Side-chain recognition between a minibinder and a clostridial sensory rhodopsin transducer

The surface that the binder covered on the sensory rhodopsin transducer from Clostridia consisted mainly of β-strands. Valines, a methionine and a tyrosine lay across it, alongside polar side chains and loops bearing prolines and charged residues. The binder, an 82-residue miniprotein, met this surface with four strands of its own.

Target sequence: MCEEKGKKNWVFCDGDLPPAGDKEPYGHEALMVVNLNDETADLSIDILFEDKEPVRNITQKLEGQRVICIRLDKPIGDQKYKIPPGQYALVLHSNVPVVAVFGRLDVRQPNLAYYSVQGYAY

Starting binder sequence: GLEQFIFDLVKEKAFDIEPDDEFTLLNMVEVEVDPNLVLFFVEILRRRKGKKEYYVALVIHDKKKGTYTVQIIDEQKSDSHN

In silico complex, binder last:
Amino acid sequence: MCEEKGKKNWVFCDGDLPPAGDKEPYGHEALMVVNLNDETADLSIDILFEDKEPVRNITQKLEGQRVICIRLDKPIGDQKYKIPPGQYALVLHSNVPVVAVFGRLDVRQPNLAYYSVQGYAY
Amino acid sequence: GLEQFIFDLVKEKAFDIEPDDEFTLLNMVEVEVDPNLVLFFVEILRRRKGKKEYYVALVIHDKKKGTYTVQIIDEQKSDSHN
Repeated sequence: MCEEKGKKNWVFCDGDLPPAGDKEPYGHEALMVVNLNDETADLSIDILFEDKEPVRNITQKLEGQRVICIRLDKPIGDQKYKIPPGQYALVLHSNVPVVAVFGRLDVRQPNLAYYSVQGYAY
Repeated sequence: GLEQFIFDLVKEKAFDIEPDDEFTLLNMVEVEVDPNLVLFFVEILRRRKGKKEYYVALVIHDKKKGTYTVQIIDEQKSDSHN
């Protein structure tokens, strides 16, 4: 029963793209997704906002036994959607179970601020 | 402890360490997929000669095989912009 390798749905509530800064390493956010199953994962991302309609069905494939690091500060998915500045939530859907982790590097502080979290999975 | 062990493992397996290197563990997320399969997402800062490089490593601990695999899954360094 609990032999599934991951979950099909994930929520990350605390997106807020930091500025890149002047030099490497640049500030950014990333969604890291691991497919530990043999089947290709058909990923779908929704971006939810405080004050406007969500953007839905941003698609990405992830082959079995692979990992992808999706830079959220760059155009994402097959649609090349660019997340605008400001607060957002990210909802990830997959037809096969996956593992997802969200991370942020913020370089505005003298001591780099970093944040990463396993999302809420269901 | 386990965090230091995983950090040391990433340095050993994923980097050709040079004398001037300074590594800092920025964060680590542990995800237990099942009792025999644990993933670690490891954020690392590497400094040498005033330059900062950022890395994310994925460590997979397969307890049935007794193995650890390490893979760099994201990086930012000046020489890798191509």

At the outset, binder residues V29, V31, L39, F41, L58 and I73 covered a hydrophobic patch formed by target M32, V34, V67, V99 and V101. Binder L26 and N27 lay along target Y114, while binder Y54 and Q76 met target P25 and H28. Every structure here was predicted, and every binding outcome was inferred from those models without measurement. Each mutant was made from and compared with the reference, meaning the best design up to that point, initially the starting binder.

1. V33L/L58I came out far behind the reference in the prediction. On strand 1, V33 had rested against target K5 and L36, whereas the longer leucine met target V99 instead. Binder V31 lost its own contact with V99, and binder L37 parted from K5. On strand 3, isoleucine at position 58 kept the same target partners, V34 and V67. The rearrangement suggested crowding around position 33, although neither mutation was tested alone.

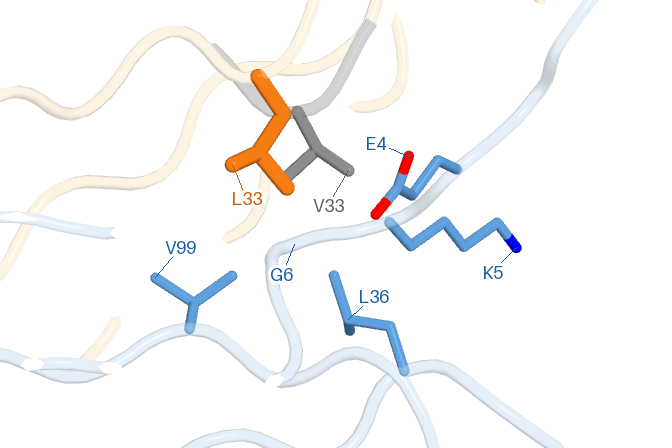
V33L beside target K5, L36 and V99, with the old side chain in gray, the new one in orange and target residues in blue. In every panel, a dashed line is a polar contact in that particular model; a bond that most other predictions lack is treated as absent in the text.

2. I60W, on strand 3, was predicted to impair binding. The isoleucine had only grazed target L36, and the tryptophan lay against both V34 and L36. Its neighbors paid for this: binder L39 lost L36, binder L37 exchanged target K5 for L36, and binder V31 lost target V99. The bulky indole probably disturbed side chains that already fitted this patch.

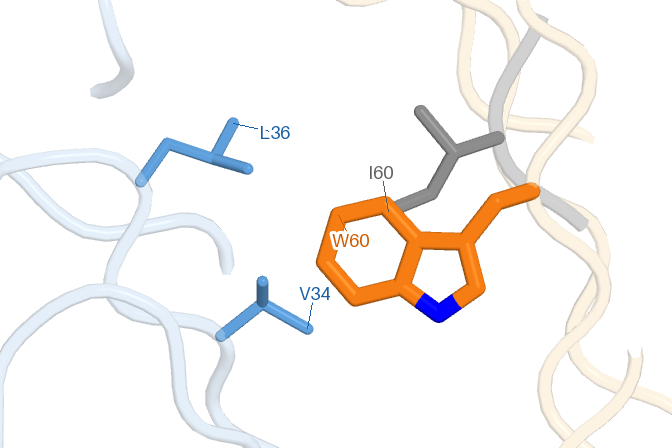
I60W with target V34 and L36.

3. With Y54F, on strand 3, the modelled interaction got stronger. The ring kept its contacts with target P25, H28 and L105 and, without its hydroxyl, also reached Y114. Elsewhere, binder E43 met Y114, and binder R47 formed hydrogen bonds to target N111 and the backbone of P110. A hydroxyl is costly to bury without a partner, which may explain why phenylalanine suited this largely nonpolar site. The mutant became the reference.

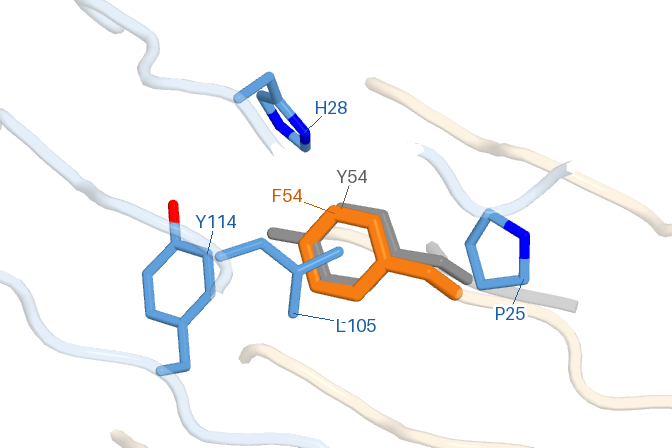
Y54F among target P25, H28, L105 and Y114.

4. Predicted affinity decreased sharply with L45S/F54T. On strand 2, L45 had leaned on target N111 and L112, but serine found no lasting partner. Threonine at position 54 touched only target V107, giving up P25, H28, L105 and Y114. The hydrogen bonds from binder R47 also disappeared, and a new salt bridge between binder D74 and target R71 did not compensate. Both mutations removed nonpolar surface, a likely cause of the loss, though their shares could not be separated.

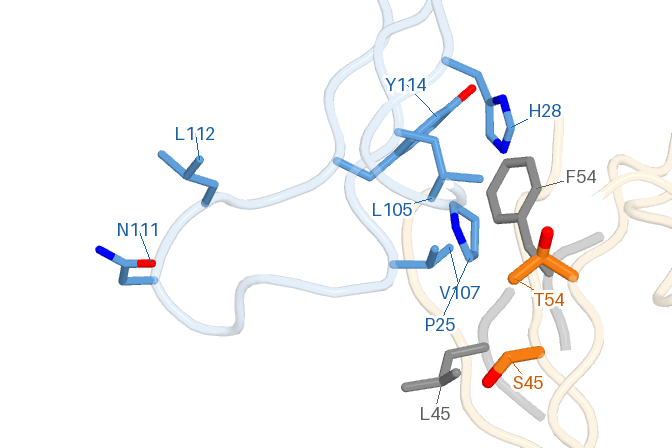
L45S/F54T with target P25, H28, L105, V107, N111, L112 and Y114.

5. D74E left predicted binding about the same. On strand 4, the aspartate had touched target C69. Glutamate, longer by a methylene, kept that contact and reached target H28, lying against it and forming a hydrogen bond. Binder E43 gained a hydrogen bond to target S116, while binder N27 lost contact with target Y114. These exchanges brought no clear net benefit, and the reference retained D74.

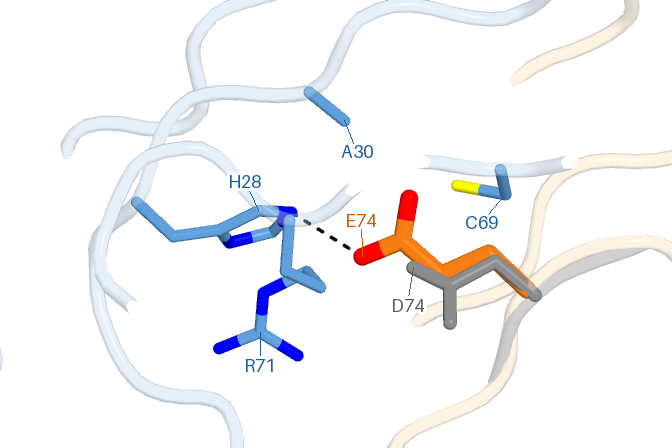
D74E near target H28, A30, C69 and R71.

6. The modelled interaction got weaker with N27M, on strand 1. Asparagine had lain against target Y114 while hydrogen bonding to S116. Methionine touched Y114 and Y115 but had no amide to maintain that bond. The hydrogen bonds from binder R47 and K52 to the target loop at P110 and N111 were lost as well. A specific polar contact thus seemed more valuable here than added hydrophobic surface.

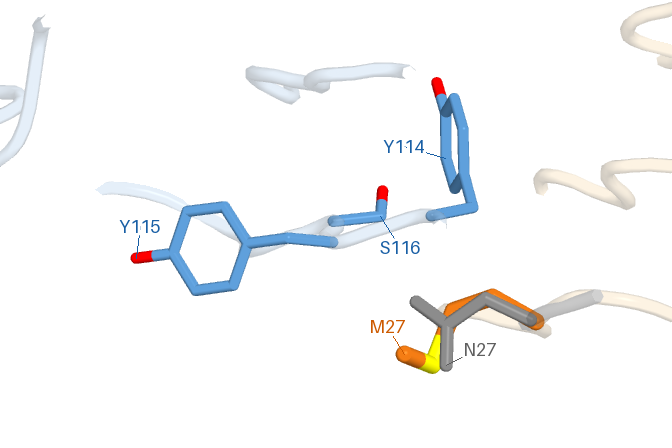
N27M alongside target Y114, Y115 and S116.

7. E43A, on strand 2, came out ahead in the prediction. Alanine touched target Y114, as glutamate had done. Binder V56 now reached that ring too, and binder D74 gained a hydrogen bond to target H28. Removing the carboxylate plausibly spared the cost of stripping water from a charge and let the binder settle around the tyrosine. The mutation joined Y54F in the reference.

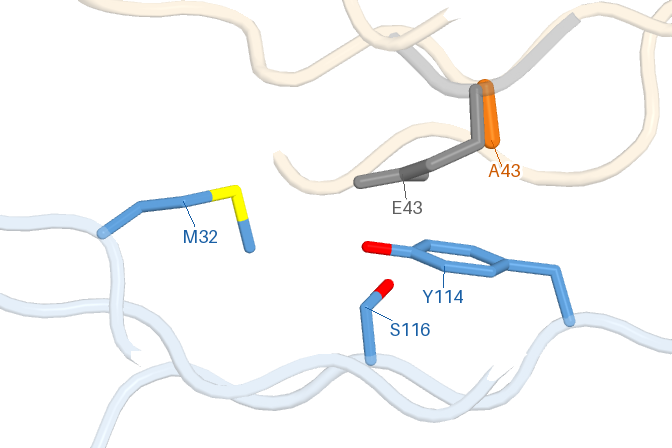
E43A with target M32, Y114 and S116.

8. Predicted affinity decreased with I73A. This strand 4 isoleucine had spanned target M32 and V67, whereas alanine reached only V67. Nearby, binder Q71 met V67, binder E75 met target C69, and binder D74 formed a backbone hydrogen bond with C69. Farther away, binder R47 lost its hydrogen bonds. The new contacts apparently could not replace a branched hydrophobic side chain lying over the methionine.

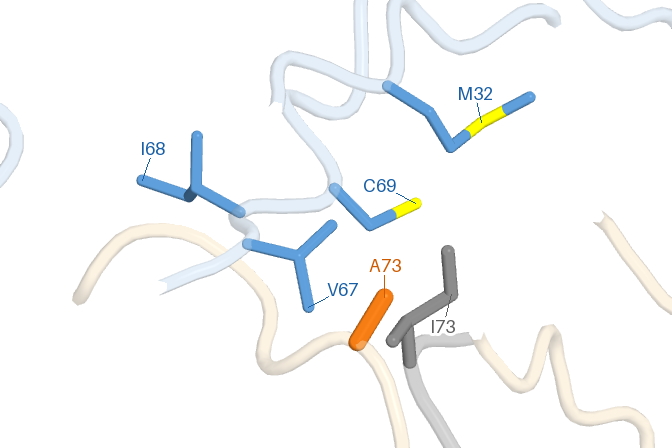
I73A opposite target M32, V67, I68 and C69.

9. Q76W came out roughly level with the reference in the prediction. On strand 4, glutamine had touched target P25 and Y26 and formed hydrogen bonds to H28 and the Y26 backbone. Tryptophan abandoned these for target L105, V107 and L112. The new hydrophobic contacts may have offset the lost polar ones, giving a similar result by different chemistry. Q76 was retained.

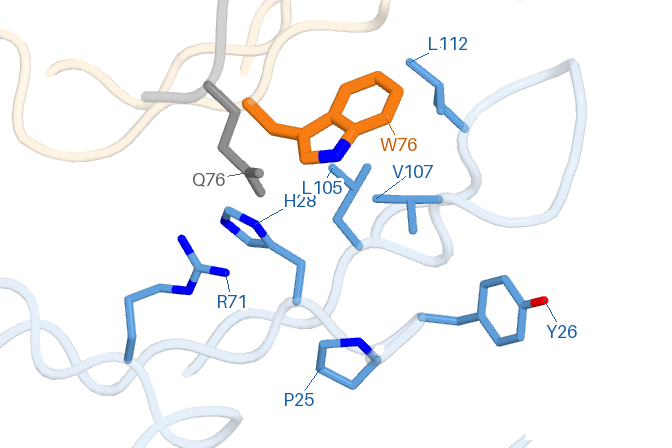
Q76W amid target P25, Y26, H28, L105, V107 and L112.

10. K77R made no appreciable difference to the modelled interaction. The lysine sat in a binder loop and only brushed target E24, and arginine did likewise. The positive charge was preserved, but neither side chain formed a steady salt bridge with the glutamate, and the reference stayed as it was.

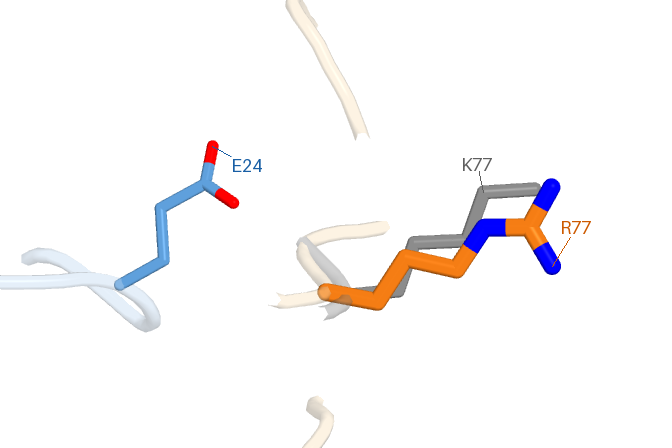
K77R near target E24.

11. With K77M, predicted affinity was essentially unchanged. Methionine removed the charge while keeping the same marginal approach to target E24. Together with the arginine mutant, this suggested that a positive charge at this loop position contributed little, despite the acidic residue nearby. The lysine remained.

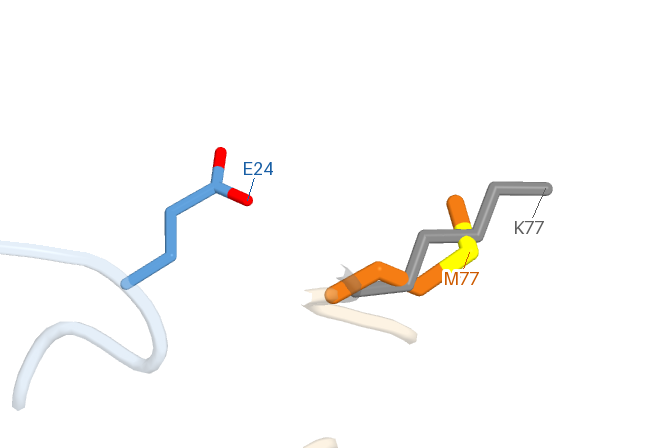
K77M near target E24.

12. V29L/D74E was predicted to improve binding. In the reference, V29 on strand 1 had touched only target S116, and leucine extended that footprint to V101, V117 and Q118, although binder V31 lost target V99. Glutamate at position 74 kept the contact with target C69 and the hydrogen bond to H28, while also lying against H28 and forming a salt bridge with R71. Since D74E alone had been neutral, better filling by leucine was a plausible source of the gain. That earlier mutant, however, still carried E43 and lacked the salt bridge, so a contribution from E74 remained possible. Both mutations entered the reference.

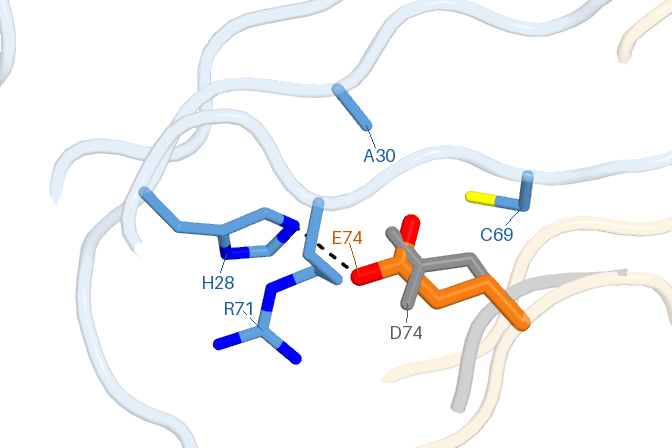
D74E, from the mutant V29L/D74E, with target H28, A30, C69 and R71.

13. The modelled interaction held steady with D34L, on strand 1. Aspartate had formed a salt bridge with target K5, whereas leucine simply rested against E3 and K5, and binder V33 gained target V99. Salt bridges at the rim of an interface compete with water and often contribute little, which may be why this one was replaceable. The mutation was not carried forward.

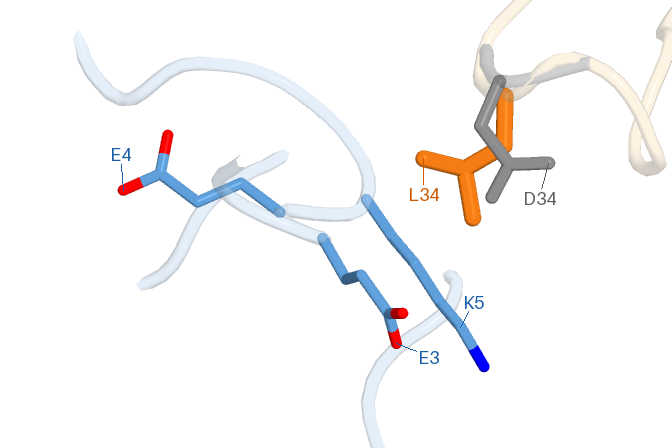
D34L beside target E3, E4 and K5.

14. L39Y/E74K was predicted to impair binding severely. On strand 2, tyrosine met the same target residues as leucine, V34, L36 and V99, but brought a larger ring and a hydroxyl into that nonpolar patch, and binder V33 exchanged L36 for V99. Lysine at position 74 still touched target C69 and hydrogen bonded to H28, but the salt bridge with R71 was gone. Crowding at position 39, repulsion between the lysine and R71, or both could have been responsible.

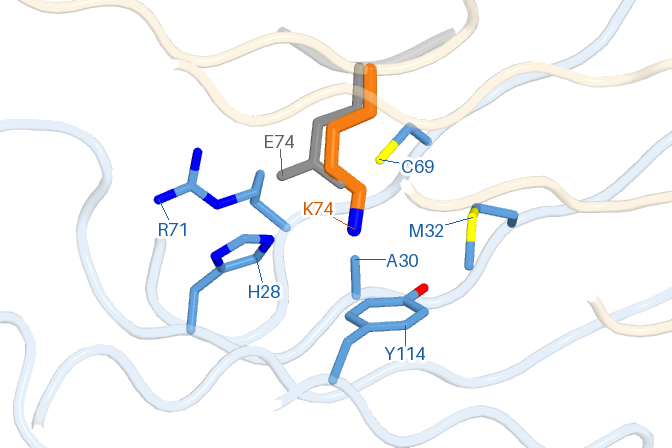
E74K, from the mutant L39Y/E74K, with target H28, A30, M32, C69, R71 and Y114.

15. D79L neither raised nor lowered predicted affinity appreciably. The aspartate, in the loop following strand 4, had made only glancing contact with target E24, and leucine found no consistent partner. With no target surface to cover, the added hydrophobic group presumably had nothing to offer, and it was not kept.

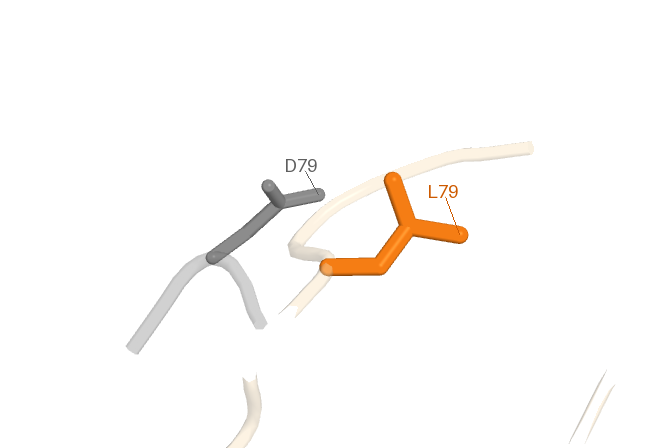
D79L, with the old binder laid onto the new pose and no target residue close enough to be drawn.

16. S78D came out about even with the reference in the prediction. Serine and aspartate each just skimmed target E24 from the same binder loop. A negative charge near a glutamate might have been unfavorable, but the approach was probably too loose to matter. The reference kept its serine.

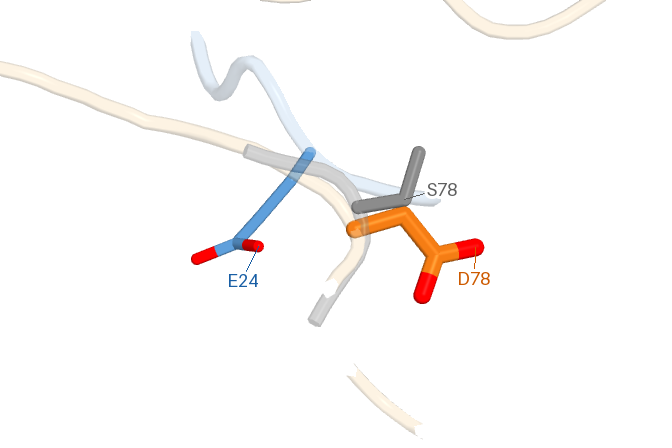
S78D near target E24.

17. Predicted binding stayed much the same with D79H. Histidine, like the aspartate before it, lay at the very limit of contact with target E24. Acidic, aliphatic and imidazole side chains had all fared alike here, as would be expected of a position facing mostly solvent, and the reference was unchanged.

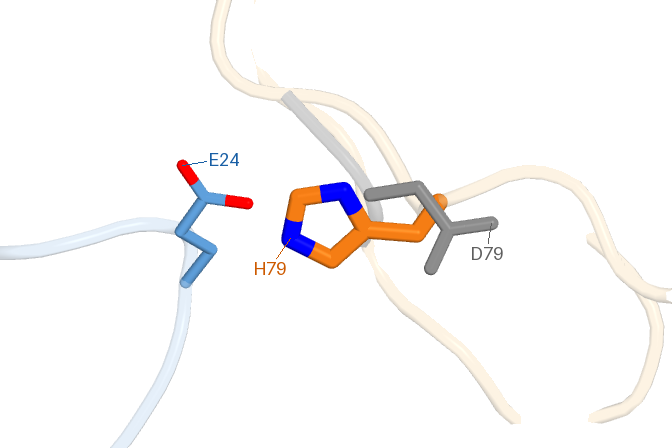
D79H near target E24.

The best design of the series was mutant 12, which carried V29L/E43A/Y54F/D74E relative to the starting binder. It came out far ahead of the start in the prediction, and its interface was modelled with confidence.

Final binder sequence: GLEQFIFDLVKEKAFDIEPDDEFTLLNMLEVEVDPNLVLFFVAILRRRKGKKEFYVALVIHDKKKGTYTVQIIEEQKSDSHN

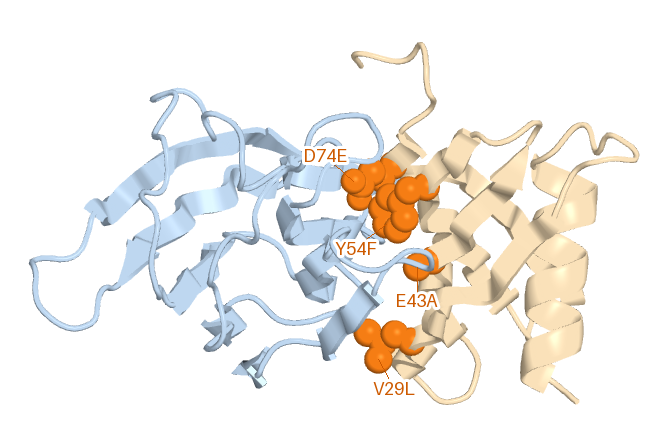
The whole final complex, with the target in pale blue, the binder in pale orange and the side chains of V29L/E43A/Y54F/D74E as orange spheres.

For this target, the predictions favored closely fitted hydrophobic side chains over M32, V34, V67, V99 and V101, supplied by binder L29, L39, F41, L58 and I73. Size appeared to matter in both directions, since alanine at position 73 and tryptophan at position 60 each fell behind, as did the paired mutations containing V33L or L39Y. Around target Y114, the models preferred a small, uncharged alanine at binder position 43 and an aromatic ring without a hydroxyl at position 54, with L45 covering target L112 nearby.

Polar side chains in the favored design had definite partners: binder N27 with target S116, binder R47 and K52 with the target loop at P110 and N111, binder E74 with target H28 and R71, and binder Q76 with target Y26 and H28. Of these, Q76 could give way to tryptophan, and binder positions 34 and 77 to 79 likewise tolerated every mutation tried. The predictions argued against replacing the amide at position 27 with a hydrophobic chain, against shrinking positions 45 and 54 together to small polar residues, and against combining a tyrosine at position 39 with a positive charge facing target R71.